Designing a minibinder against a Flavobacterium DUF1540 protein

The target was a DUF1540 domain-containing protein from Flavobacterium, possibly a single domain of it. Its site combined a helical stretch, a short piece of strand and several loops, including the C-terminal tail. All structures and binding effects below were computed rather than measured.

Target sequence: MKKCPNNDSKNSNEVIGYYNKDGILIYLDSSSKSNLSRNNARLSATCETKECTNWTGKECSIPSKILNNIKNTIIYNSENCIIRDKCRWYYQEGIKICKVCPVIK

Starting binder, 71 residues in four helices: DEEQYRRLAEFLRYLIREAKEEGNEERYRKISKILRELRRGKGDEEVIEEVLREILKTMTREEWQEFIKFL

Structure prediction before any mutation:
């Protein structure tokens, strides 16, 4: 089951990182932690597919919209993403969406 | 392209209006400078891309959610 890297609608969200003062996502270390603050956090939850307003009927519309409007010349550090192997956006677009994911809110 | 320019300019004007209504002088000036940079470029794709990079870092989560609807 795939995970959305930007979903705060569930009680069981995972924290994948926190935004710094410049609005750039800083990923957590590789260790899992419980009871993390949700304040200023990027949250992940199960991709809801057809139940999500961003679902096109066959895929999530978000990563392609972003890539069509942001050139691949922007590169941010995303090495420590804890959900990458199950990420809906990574599944659809590969590493290129991860390079800009830190500025997405 | 011309549509991307129009959409980005429209969204920047929206953000400027909100900053002004909130009394956020710093944000008002920052976003106004970005809009002037966009207009100075007159649709140049390199300018559009640079403006997009700057505003993406500046937006709050709520503004980003509205921006996605524009796309």
């Amino acid at each position: 089951m795939k995970k959305c890297p930007n979903n705060d609608s569930k009680n069981s969200n995972e924290v994948i990182g926190y935004y710094n003062k410049d609005g750039i996502l800083i990923y957590l270390d590789s260790s899992s932690k419980s009871n993390l603050s949700r304040n200023n956090a990027r949250l992940s939850a199960t991709c809801e597919t057809k139940e999500c307003t961003n679902w096109t009927g066959k895929e999530c519309s978000i990563p392609s919209k972003i890539l069509n409007n942001i050139k691949n010349t922007i590169i941010y550090n995303s090495e420590n993403c804890i959900i990458r192997d199950k990420c809906r956006w990574y599944y659809q677009e590969g590493i290129k969406i991860c390079k800009v994911c830190p500025v997405i809110k | 392209d011309e549509e991307q320019y129009r959409r980005l300019a429209e969204f920047l004007r929206y953000l400027i209006r909100e900053a002004k209504e909130e009394g956020n002088e710093e944000r008002y000036r920052k976003i106004s400078k970005i809009l002037r940079e966009l207009r100075r470029g007159k649709g140049d794709e390199e300018v559009i891309e640079e403006v997009l990079r700057e505003i993406l870092k500046t937006m709050t989560r709520e503004e980003w959610q509205e921006f996605i609807k524009f796309l």

Each step changed the parent sequence, meaning the best binder up to that point.

Step 1. The changes were L56Y, T60I, R61L and Q65M. Binder L56 had packed against target I70 and V103, while T60 grazed target K105 and Q65 hydrogen-bonded to its backbone. R61 had hydrogen-bonded to target N6 and the K105 backbone and formed a salt bridge with D8. Predicted affinity decreased sharply, and no reliable pose emerged. Losing R61's polar network or crowding position 56 could explain it.

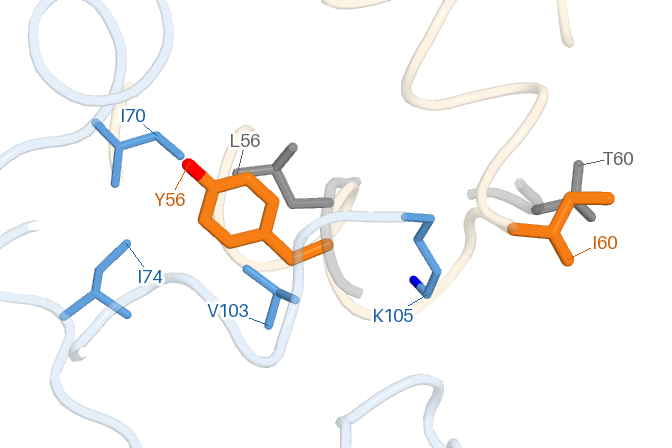
L56Y and T60I overlaid on the parent pose near target I70, I74, V103 and K105, with old side chains gray, new ones orange and target residues blue. Throughout, dashed lines are the polar contacts of just the one model drawn; the discussion ignores those that don't recur across predictions.

Step 2. L56K replaced the leucine lying against target I70 and V103, and Q65M removed the amide bonded to the target K105 backbone. This pair was expected to hurt badly and left the pose uncertain. Lysine probably suited that greasy patch poorly, though the lost hydrogen bond may also have mattered.

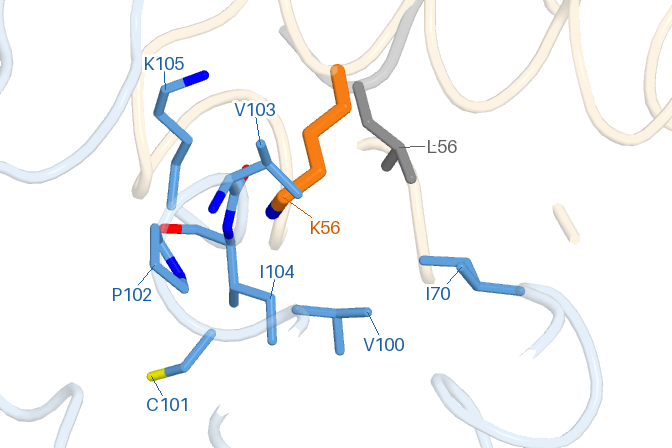
L56K overlaid on the parent pose near target I70, V103 and K105.

Step 3. L52M changed a helix 3 leucine that packed against target N69. It was predicted to be harmless but no better, so the parent stayed. Methionine only brushed N69, suggesting that snug packing there was not critical.

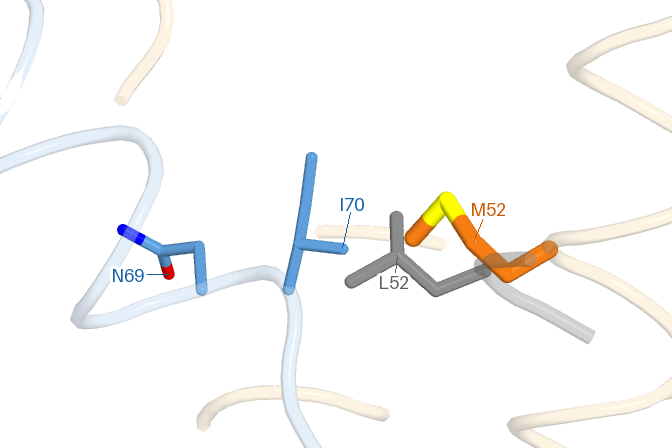
L52M beside target N69 and I70.

Step 4. L56A shortened the contact with target I70 and V103, and I68A trimmed a residue lightly touching target I62, K65 and I66. The variant underperformed severely in silico, without a dependable pose. Two alanines likely left too little hydrophobic surface to cover the target.

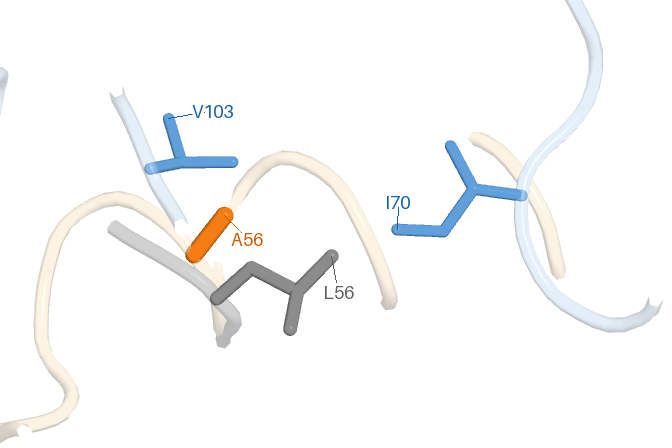
L56A overlaid on the parent pose near target I70 and V103.

Step 5. L52V, L56W, K57W and Q65E altered the residues contacting target N69, I70/V103, I24 and the K105 backbone, respectively. A large decrease in affinity was predicted, and the binder could not be placed reliably. Adjacent tryptophans may have been too bulky, and glutamate could not donate a hydrogen bond as glutamine could.

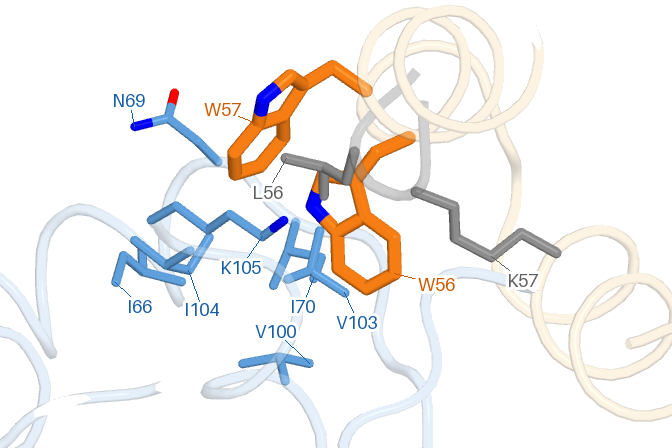
L56W and K57W near target I66, I70, V103 and K105.

Step 6. R53K, R61Q, Q65N and L71D came together. Binder R53 had packed against target I74, R61 had held N6, D8 and K105, Q65 had reached the K105 backbone, and L71 had rested on target K65 and N69. The set was predicted to be very harmful, and the pose became doubtful. Plausibly, glutamine's lack of charge cost the salt bridge, while aspartate could not replace leucine's packing.

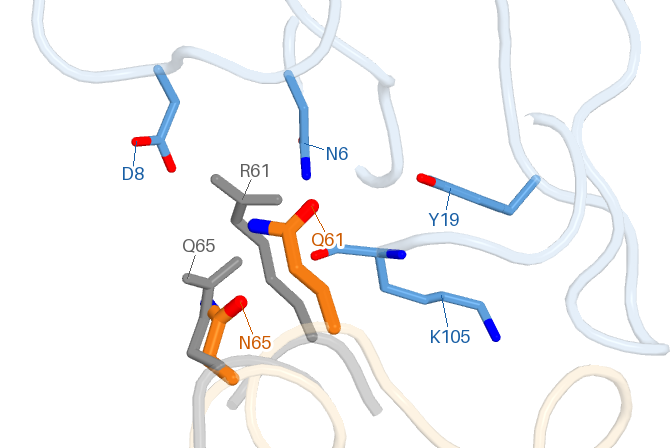
R61Q and Q65N overlaid on the parent pose near target N6, D8 and K105.

Step 7. The changes were L52H, R61Y, W64Y and L71N. Both leucines had touched target N69, R61 had paired with target D8, and W64 had packed against target I66, I104 and K105. Predicted affinity fell steeply, with no trustworthy pose. Removing the arginine while making nonpolar contacts more polar was a likely cause.

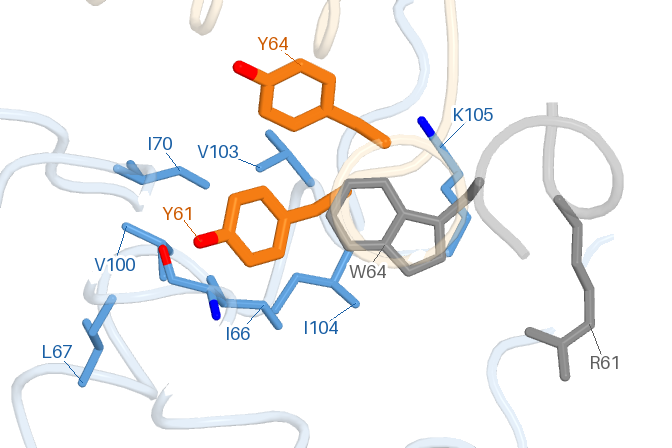
W64Y and R61Y overlaid on the parent pose near target I66, I104 and K105.

Step 8. R7N in helix 1 and K30T in helix 2 replaced residues with no steady target contact. The variant outperformed the parent in silico and took its place. Binder N7 now hydrogen-bonded to target N69, and binder Q4 to that residue's backbone, while T30 stayed out of contact. A short amide may have helped helix 1 engage, although R7N was never tested alone.

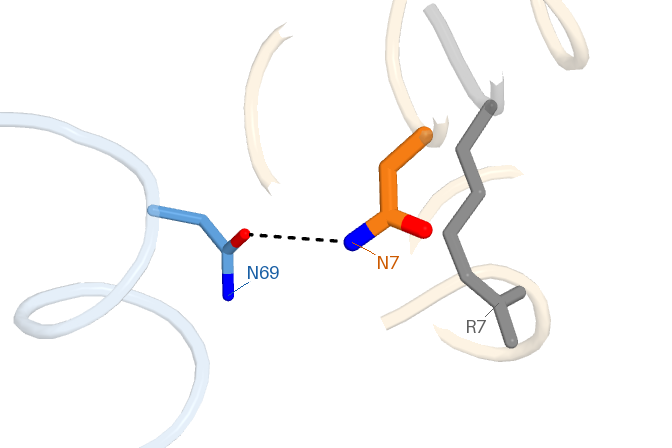
R7N beside target N69.

Step 9. R53K changed the residue against target I74, and R61Q the one bonded to target N6, D8 and K105. Together they were expected to hurt greatly, and no credible pose remained. The lost salt bridge was the likelier culprit, but R53K could not be excluded.

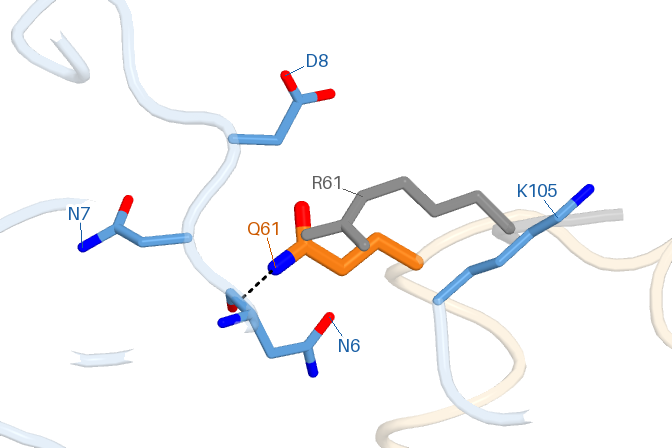
R61Q near target N6, N7, D8 and K105.

Step 10. E49Q neutralized a helix 3 glutamate that hydrogen-bonded to target T73. Predicted affinity increased greatly, and this became the parent sequence. Q49 hydrogen-bonded to the backbone of target N69 and K71 and packed against K71, while binder R61 gained a bond to the target N6 backbone. An amide can both donate and accept hydrogen bonds, which probably matched this exposed backbone better than a carboxylate did.

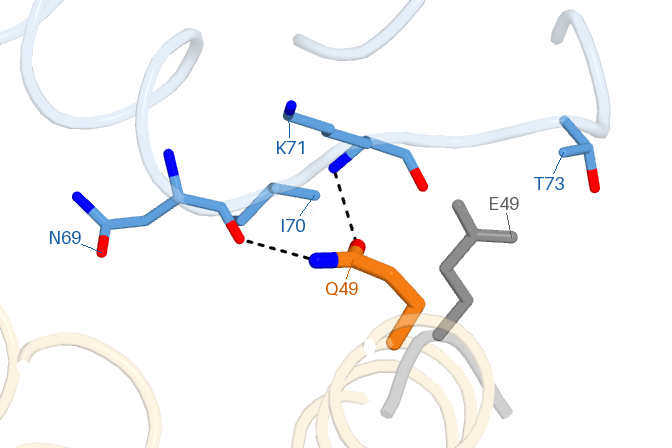
E49Q beside target N69, I70, K71 and T73.

Step 11. Q4D, E45Y, R61L and L71M were combined. Binder Q4 and L71 had contacted target N69, E45 had grazed target K71, and R61 had bridged target N6, D8 and K105. The variant did far worse in silico and gave no clear pose. Leucine's inability to make arginine's polar bonds probably contributed.

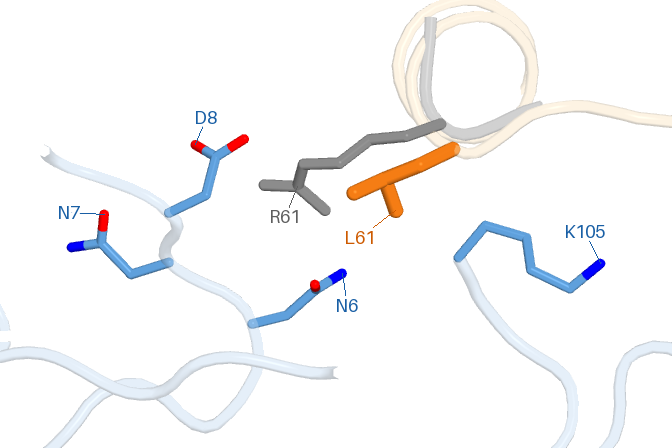
R61L overlaid on the parent pose near target N6, N7, D8 and K105.

Step 12. M59E changed a loop residue whose backbone bonded to target K105, and W64Q removed the ring packed against target I66, I70, I104 and K105. The pair was predicted to be highly harmful, leaving the pose unresolved. Glutamine likely made a poor cover for three isoleucines.

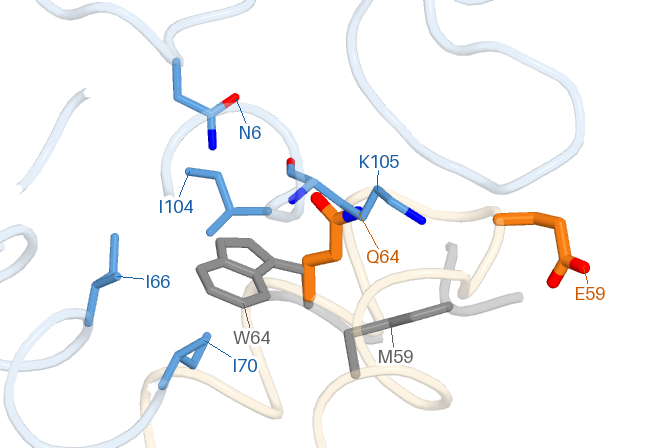
W64Q and M59E overlaid on the parent pose near target I66, I70, I104 and K105.

Step 13. The changes were E45A, L52V, K57D and R61K. Binder E45 had lightly touched target K71, and L52 had brushed N69 and I70. K57 had lain against target D22, and R61 had bonded to N6, D8 and K105. Predicted affinity decreased drastically, with no convincing pose. Aspartate may have repelled target D22, and lysine, though positive, lacked arginine's broad array of hydrogen-bond donors.

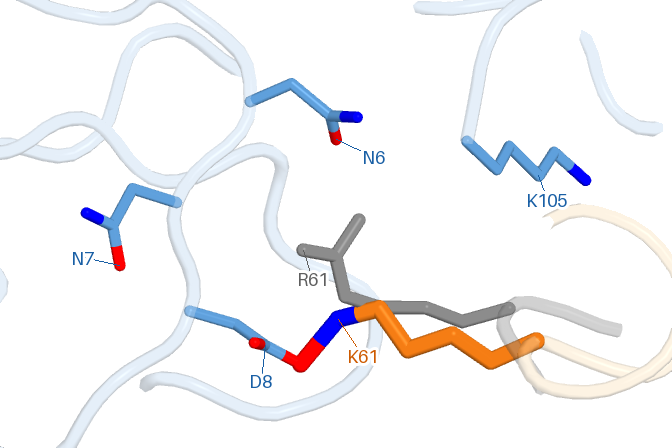
R61K near target N6, N7, D8 and K105.

Step 14. E2M, L52M, R53I and W64F were combined. Binder E2 had made no steady contact, L52 had grazed target N69 and I70, R53 had packed against I74, and W64 against I66, I70, I104 and K105. The set was expected to help and was carried forward. M2 remained out of contact, M52 packed against target N69, I53 covered both I70 and I74, and F64 traded I70 for I62. Binder K57 gained contacts with target I24 and K105, while Q4 lost its bond to the N69 backbone. Better hydrophobic fit was a plausible reason, though no single change could be credited.

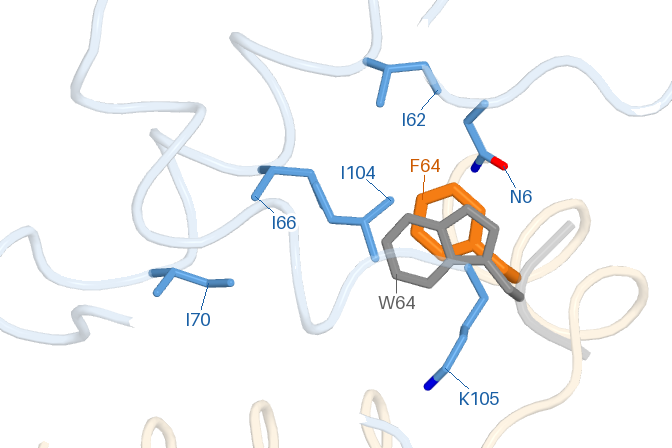
W64F among target I62, I66, I70, I104 and K105.

Step 15. K57E reversed the charge of a residue touching target I24 and K105, and F64Y added a hydroxyl to the ring against target I62, I66, I104 and K105. The variant underperformed heavily in silico and had no settled pose. Burying a hydroxyl among isoleucines, or putting an acid near target D22, could have been responsible.

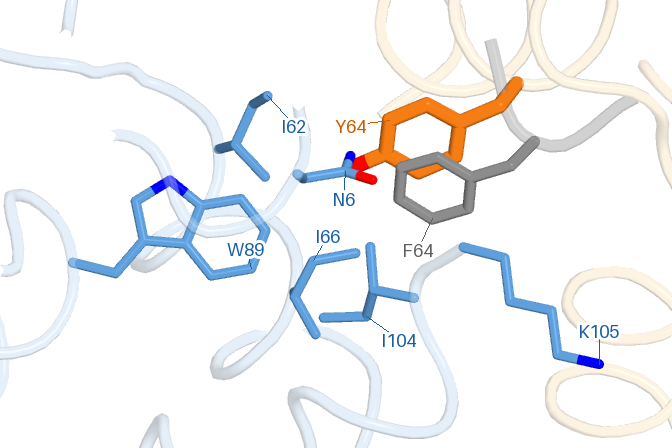
F64Y near target I62, I66, I104 and K105.

Step 16. L15I, E21K and E66V changed residues without steady target contacts, and T60S one that skimmed target K105. Predicted affinity was essentially unchanged, so the parent stayed. S60 still only skimmed K105 and the other three stayed clear, which probably explained the small effect, despite added packing by binder M52 and M59.

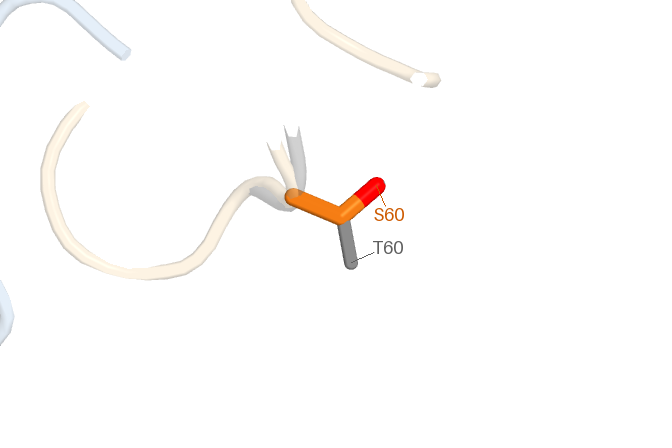
T60S, with no target residue close enough to be drawn.

The best design came from step 14 and carried E2M, R7N, K30T, E49Q, L52M, R53I and W64F. It far outperformed the start in silico, with a confidently modelled interface, although binder N7's bond to target N69 was not among its final contacts.

Final binder: DMEQYRNLAEFLRYLIREAKEEGNEERYRTISKILRELRRGKGDEEVIQEVMIEILKTMTREEFQEFIKFL

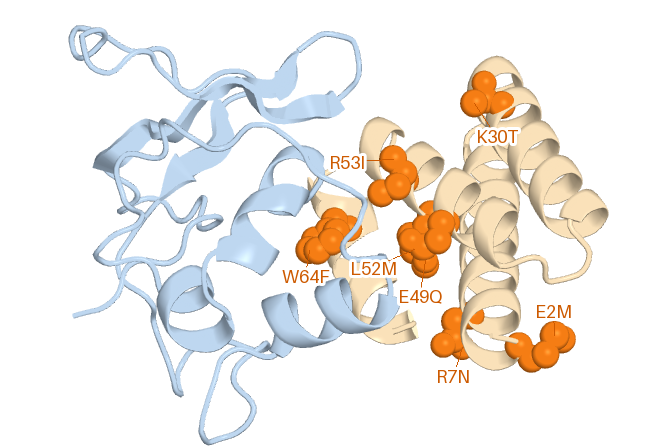
The final complex, with the target pale blue, the binder pale orange and side chains that differ from the start as orange spheres.

The predictions favored a nonpolar center with well-matched polar contacts around it. Binder I53, L56, F64 and I68 covered target I62, I66, I70, I74, V103 and I104, suggesting aliphatic side chains at 53, 56 and 68 and phenylalanine or tryptophan at 64. The best-supported choice was glutamine at 49, facing the backbone of target N69 and K71. Arginine at 61 tied together target N6, D8 and K105, while lysine at 57 and leucine at 71 packed at the edges. Position 52 accepted leucine or methionine. The predictions argued against replacing L56 or R61, putting an acid at 57, or using tyrosine or glutamine at 64, although each warning came from variants with several changes at once.